How can a small protein grip a surface that combines an open strand edge, hydrophobic patches and clusters of charge? The strand offers backbone hydrogen bonds with strict geometry, while the side chains around it range from nonpolar to charged. This is the problem that a thioesterase domain-containing protein poses to a 74-residue minibinder. All structures and effects described here are computed, by comparing predicted interfaces, and none is measured.

The target sequence is: MRLHVPTPLRWSDLDAYGHVNNARMLSLLEEARIQAFWVNEDGTAEHAVGASTAVLDATPGSATITLIARQEVEYLAPIPYQRLPLDIELWIGHMGGASLDVCYEVHSPAGVEPRTLYTRAVTTIVLVDASTERPRRMTDAEREAWEPYLGEPIEFRRR

The starting binder is: GWFTHEITLSQPEEVNPGELAQAVLAYVENSSEFKTNFEVRRVDPEVEEYEDEDDDGRVETGYRYTFIFELVPR

Predicted complex (target, then binder):
């Protein structure tokens, strides 16, 4: 199953050619994964995008450090400015003992035809025990929250 | 200790690596995921030109930019 995170564009996201800046895409992906996987300060997912998946706590002093260990982004087509939000799909391509790979597809807005795939990406997140600074095992609750969203990993162009 | 963060960006158009590096660094330094727990240090980008075959059998040239950041816990 995939999460759909509507992600609005701002004029400041654009380059001189009127397209989404490639480095700004990293920030848009960050916004999408935070909505999908992190609780907000009141302990709820503000948008309820994937209410069952938002179980991580990034507040200062948390027992778990969420380390973004790796990101890979493949830009397939330029993204023009659009008033409607992008449809960013998220799923989990791999779940390890202490890590998960969040996969993304960045599409044209929901209901807009033709449906265009602009960008594919993966983010590897490692759960780190703040006191030991070592990876910690994923809890059963975390696994149960994320397991329904397991899907096929992205096959990037040959390296 | 420290940790590493690796970012790989693949795209069909060549861009100025120094300008891209500054934009990626700005992302990392301002990210809520990084700045709360880490001091960020950057290494220089690696650039790789690659060829790929699309579904039509055409060969396309692309560019891959890799950035490695050192993350030092606060």
């Amino acid at each position: 199953m995939r999460l759909h995170v509507p992600t609005p564009l701002r004029w400041s996201d654009l380059d001189a050619y009127g397209h989404v800046n490639n480095a700004r895409m990293l920030s848009l992906l960050e916004e999408a994964r935070i909505q999908a996987f992190w609780v907000n300060e009141d302990g709820t997912a503000e948008h309820a995008v994937g209410a069952s998946t938002a179980v991580l706590d990034a507040t200062p002093g948390s027992a778990t450090i969420t380390l973004i260990a790796r990101q890979e982004v493949e830009y397939l087509a330029p993204i023009p400015y659009q008033r409607l939000p992008l449809d960013i799909e998220l799923w989990i391509g791999h779940m390890g003992g202490a890590s998960l790979d969040v996969c993304y597809e960045v599409h044209s807005p929901a209901g807009v035809e033709p449906r265009t795939l602009y960008t594919r990406a993966v983010t590897t997140i490692v759960l780190v025990d703040a006191s030991t600074e070592r990876p910690r095992r994923m809890t059963d609750a975390e696994r149960e929250a994320w397991e329904p969203y397991l899907g096929e990993p992205i096959e990037f162009r040959r390296r | 200790g420290w940790f590493t963060h690796e970012i790989t960006l693949s795209q069909p158009e060549e861009v100025n690596p120094g300008e891209l590096a500054q934009a990626v660094l700005a992302y990392v330094e301002n990210s809520s995921e990084f700045k709360t727990n880490f001091e960020v240090r950057r290494v220089d980008p690696e650039v790789e030109e690659y060829e790929d075959e699309d579904d039509d059998g055409r060969v396309e040239t692309g560019y891959r930019y890799t950035f490695i950041f050192e993350l030092v816990p606060r």

In the starting model, E6, T8 and S10 on the binder's first strand pair with the target backbone from A69 to Y75. Binder Y27 lies against the target helix bearing L26 and E30, the following binder loop covers target I65, L67 and I68, and the other strands approach target R157, R158 and R159. Each step modifies the best design so far and is compared with it.

The first step, F3I with L9F on the first strand, is predicted to diminish binding. Binder F3 rests against target L67, V128 and E133, whereas isoleucine reaches only L67. F9 keeps the leucine's contacts with target V73 and Y75 and adds L26. Lost coverage at position 3 may outweigh that gain, although the swaps are not separated. Neither is kept.

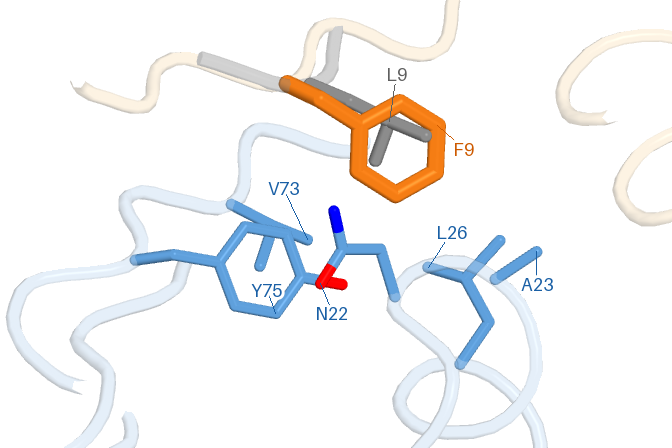
L9F beside target L26, V73 and Y75, with the old side chain in gray, the new one in orange and target residues in blue. Only one of the repeated predictions is pictured each time, with dashes for its possible hydrogen bonds; the text follows the consensus of the predictions, so the two can differ.

Pairing E48K on the second strand with R64N on the third leaves predicted binding essentially unchanged. Position 48 has no stable target partner with either residue. Asparagine gives up the arginine's hydrogen bond to the backbone of target R158, but also removes a positive charge near target R159, so the effects may cancel. The starting design stays.

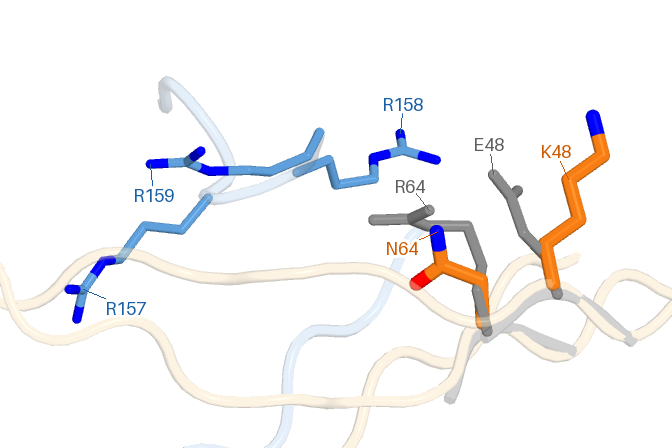
R64N and E48K with target R157, R158 and R159.

Together, T4I, I7T, T8I and D52A are predicted to diminish binding greatly. The binder's first strand slips by a residue: T7 takes over the pairing with target Q71 and V73, and I8 moves against target V73 and Y75. Binder F3 loses its packing, and A52 on the second strand cannot keep the salt bridge to target R157. Because strand side chains point to alternate faces, reversing the nonpolar and polar order at positions 7 and 8 may encourage the slip. The set is dropped.

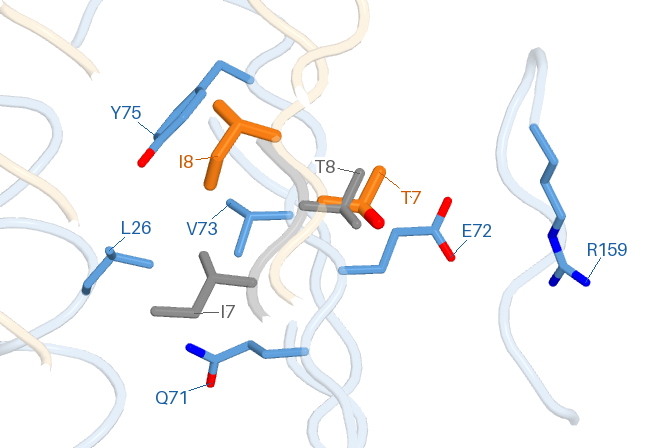
T8I and I7T with target L26, Q71, E72, V73 and Y75.

The next step, E33A with L71A, is predicted to diminish binding. In the binder loop, E33 forms a salt bridge with target R33 and lies along E30, I34 and I68, of which alanine retains only I68. Binder L71, on the third strand, merely grazes target L67, so the shortened loop residue is the likelier cause. Both swaps are discarded.

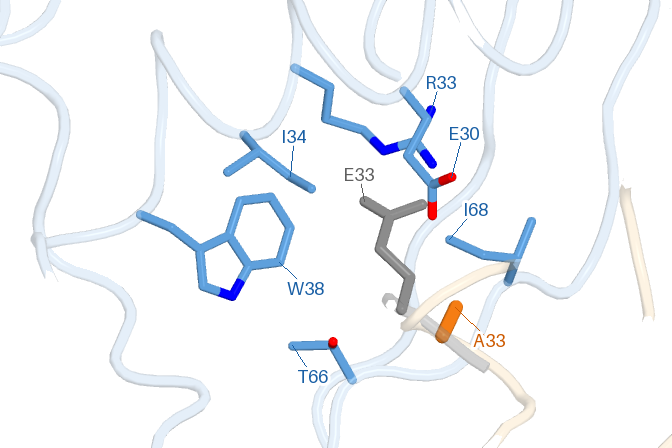
E33A with target E30, R33, I34 and I68.

For H5V, E6V, S31N and N37F, the prediction is diminished binding, and none is retained. Binder H5 hydrogen bonds to target Q71 and the backbone of I68, while the short, branched valine hardly reaches that surface. The other swapped positions keep their contacts, which suggests that position 5 is left underfilled, though binder Y27 also loses its bond to target R33.

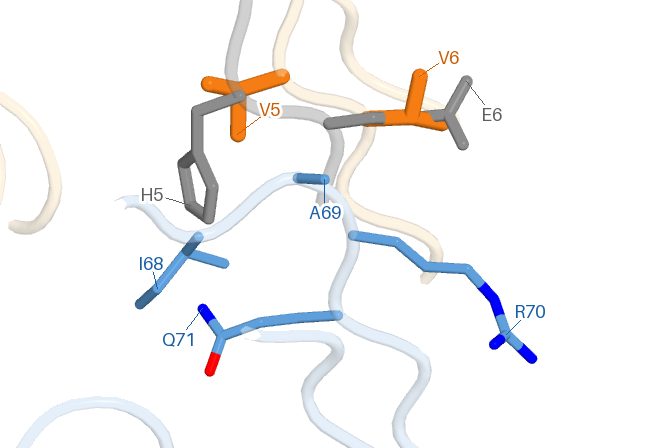
H5V and E6V with target I68, A69, R70 and Q71.

E6Q with P12S has no appreciable effect on predicted binding, and neither is adopted. Binder position 6 pairs with target A69 and Q71 through its backbone, which glutamine supplies equally well. In a binder loop, S12 forfeits only a faint contact with target Y75.

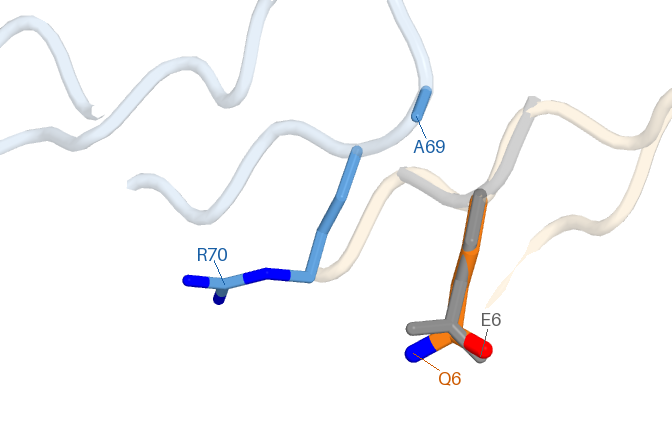
E6Q with target A69 and R70.

Under E6I, A23R, T36D and Y50N, predicted binding holds steady, so the starting design remains. Binder I6 preserves the strand pairing, while R23 in the helix and N50 on the second strand only brush the target. D36 loosens the loop's contact with target P60 and binder D52 loses its salt bridge, losses perhaps offset by new loop hydrogen bonds to target E30.

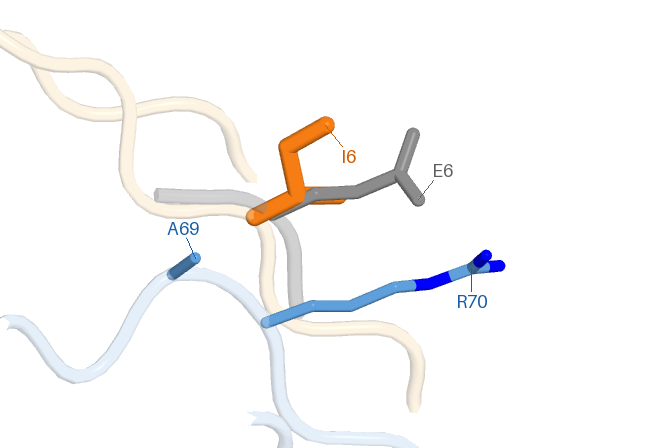
E6I with target A69 and R70.

S10Y and S31R are predicted to diminish binding sharply and are set aside. On the first strand, Y10 keeps its backbone pairing, hydrogen bonds to target E72 and spreads over E74, F156, R158 and R159. In the loop, R31 turns a hydrogen bond with target E30 into a salt bridge. These local gains do not explain the result, although binder F3 and H5 lose contacts, possibly because the added bulk disturbs the fit.

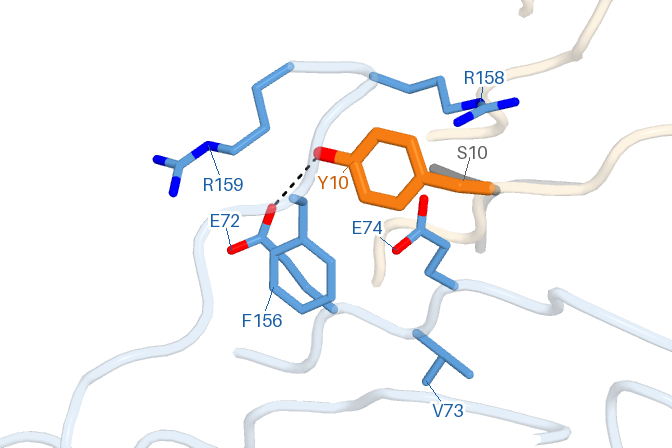
S10Y with target E72, E74, F156, R158 and R159.

Combining E6P, Y27N, E60F and R64S is predicted to diminish binding severely. No reliable bound arrangement emerges, so the new contacts are unknown. Proline lacks the amide hydrogen used in strand pairing, making it a plausible cause, but the binder also gives up the Y27 ring on the target helix and the R64 side chain near target R158. None of these swaps survives.

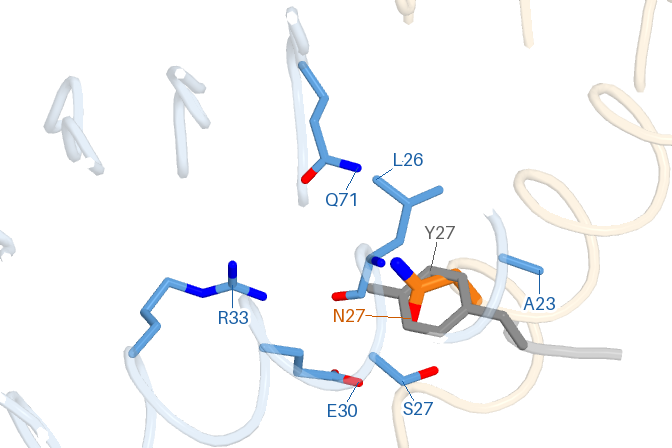
Y27N with target L26, S27, E30, R33 and Q71.

A step comprising E6S, L9E, Y27W and F34W is predicted to diminish binding greatly, and is rejected. Binder L9 sits against target V73 and Y75, whereas glutamate hydrogen bonds to N22 and Y75, probably at a cost for bringing charge into a nonpolar spot. Binder W27 still covers target L26 but exchanges the tyrosine's bonds to R33 and Q71 for a bond to target S27. Binder S6 and W34 keep their partners.

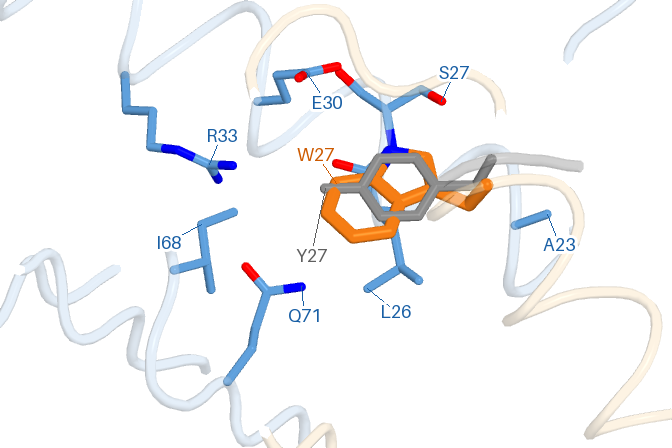
Y27W with target L26, S27, E30, R33 and Q71.

With H5L, E6Y, T8Y and Y50E, predicted binding is much diminished. The first strand slides by two residues, so that Y6 pairs with target Q71 and V73, and Y8 with V73 and Y75. Binder L5 moves to target L26 and Q71, and binder F3 leaves target L67, while E50 scarcely meets the target. The altered register may matter more than any single side chain. The starting design stands.

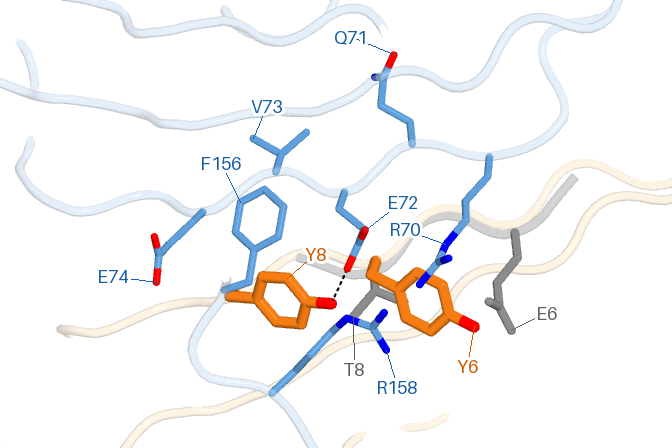
T8Y and E6Y with target R70, Q71, E72, V73 and E74, the old binder laid onto the new pose.

E6D, I7L, E33M and E48Q make little difference to predicted binding and are not carried forward. Binder D6 maintains the pairing, and L7 touches target Q71 as well as L26. M33 loses the salt bridge to target R33 but lies against E30, I34 and W38. Set beside the earlier alanine, this suggests that reach matters more than charge at binder position 33.

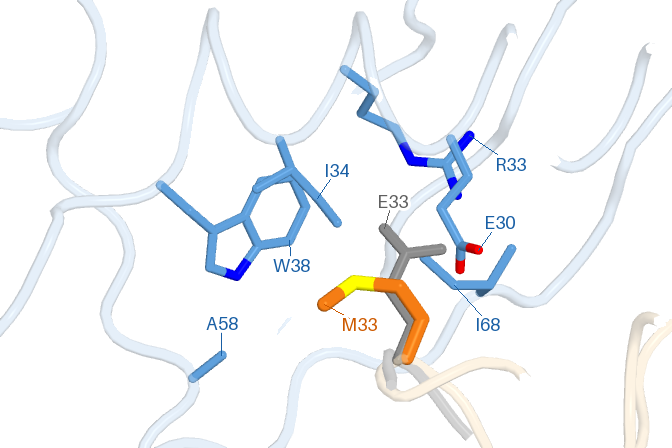
E33M with target E30, R33, I34 and W38.

The pair Q11T and Y27Q is predicted to leave binding about where it is. At the end of the first strand, T11 stays on target Y75 but loses the hydrogen bond to N22. In the helix, Q27 retains only target L26 among the tyrosine's partners. The lost bonds appear dispensable here, and the starting design is retained.

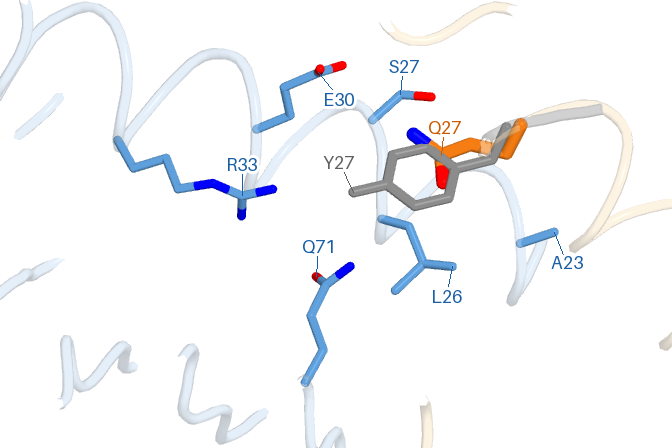
Y27Q with target L26, S27, E30, R33 and Q71.

After N37L and E48A, predicted binding is much the same, and neither swap is kept. The binder loop lets go of target I65 at position 37 and P60 at position 36, but gains backbone hydrogen bonds to target E30, perhaps in compensation. Binder position 48 again lacks a stable partner.

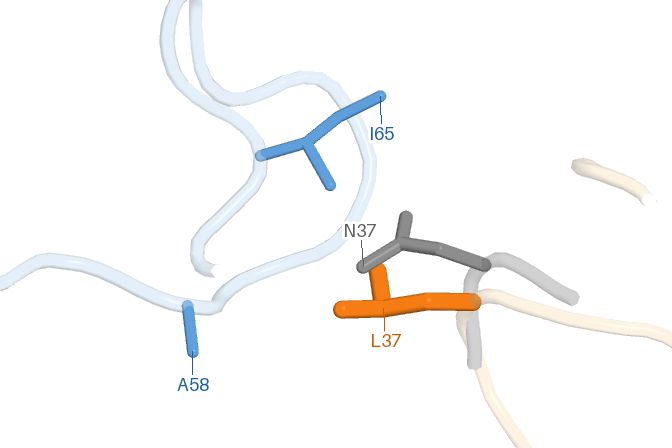
N37L with target A58 and I65.

Together, H5L, T8I, S32A and G62R are predicted to boost binding. Binder L5 gives up the histidine's hydrogen bonds but rests on target I68, and I8 keeps both the pairing and the contact with target E72. In the binder loop, A32 and its neighbor E33 now reach target W38, while R62 on the third strand gains a hydrogen bond to the backbone of target Y75. Nonpolar packing and this new anchor may both contribute. The register holds here with H5L and T8I, so the earlier slips seem to depend on their companions. All four swaps enter the best design so far.

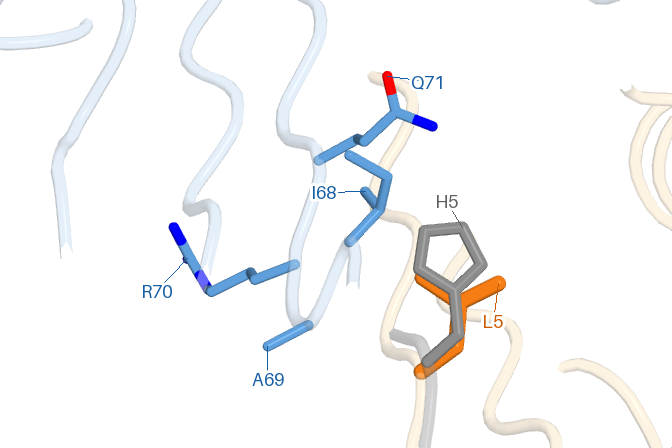
H5L with target I68, A69, R70 and Q71.

On that background, Y27Q with D52A is predicted to boost binding. Binder Q27 leaves target E30, R33 and Q71 to lie along target A23, R24 and L26, hydrogen bonding to R24. A52 loses the salt bridge to target R157, but binder D55 takes it over. Since Y27Q earlier belongs to a neutral step and D52A to a strongly unfavorable one, their value probably depends on context, and neither earns sole credit. Both are kept.

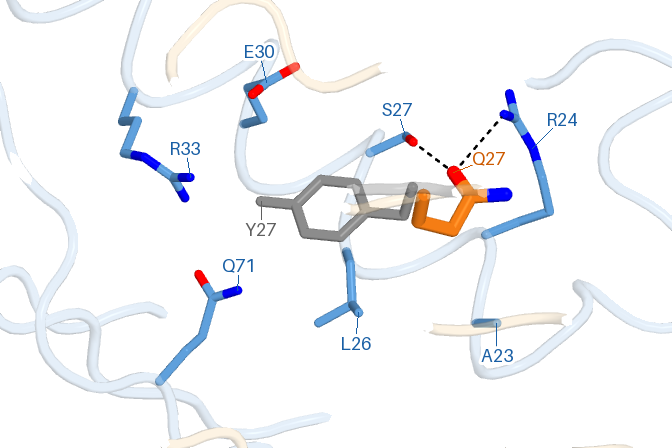
Y27Q with target A23, R24, L26, E30, R33 and Q71.

The best design overall carries H5L, T8I, Y27Q, S32A, D52A and G62R. Its interface is modelled with confidence, and together the swaps are predicted to boost binding greatly over the start.

Its sequence is: GWFTLEIILSQPEEVNPGELAQAVLAQVENSAEFKTNFEVRRVDPEVEEYEAEDDDGRVETRYRYTFIFELVPR

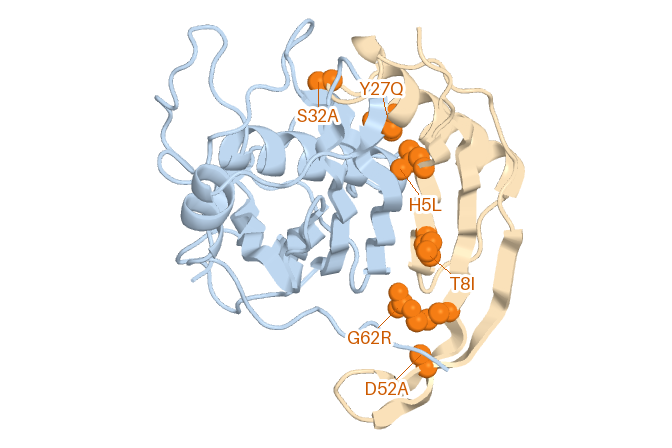
The final complex, with the target pale blue, the binder pale orange and the side chains that differ from the start as orange spheres.

The predictions favor, above all, a binder strand held in register, with positions 6, 8 and 10 paired to the target backbone from A69 to Y75. Position 6 accepts varied side chains, while threonine or isoleucine suits 8 and serine suits 10. Around that strand they favor nonpolar cover: phenylalanine at 3 on target L67, leucine at 5 on target I68 and leucine at 9 on target V73 and Y75. The favored helix and loop combine glutamine at 27 near target R24, alanine at 32 on target W38 and a long side chain at 33. On the flank, arginine at 62 reaches the target backbone and acidic residues face target R157 and R159. With the caution that every swap is tested in company, the predictions disfavor proline or added tyrosines at the pairing positions, a reversed polarity pattern at 7 and 8, negative charge at 9, and short side chains at 5 and 33.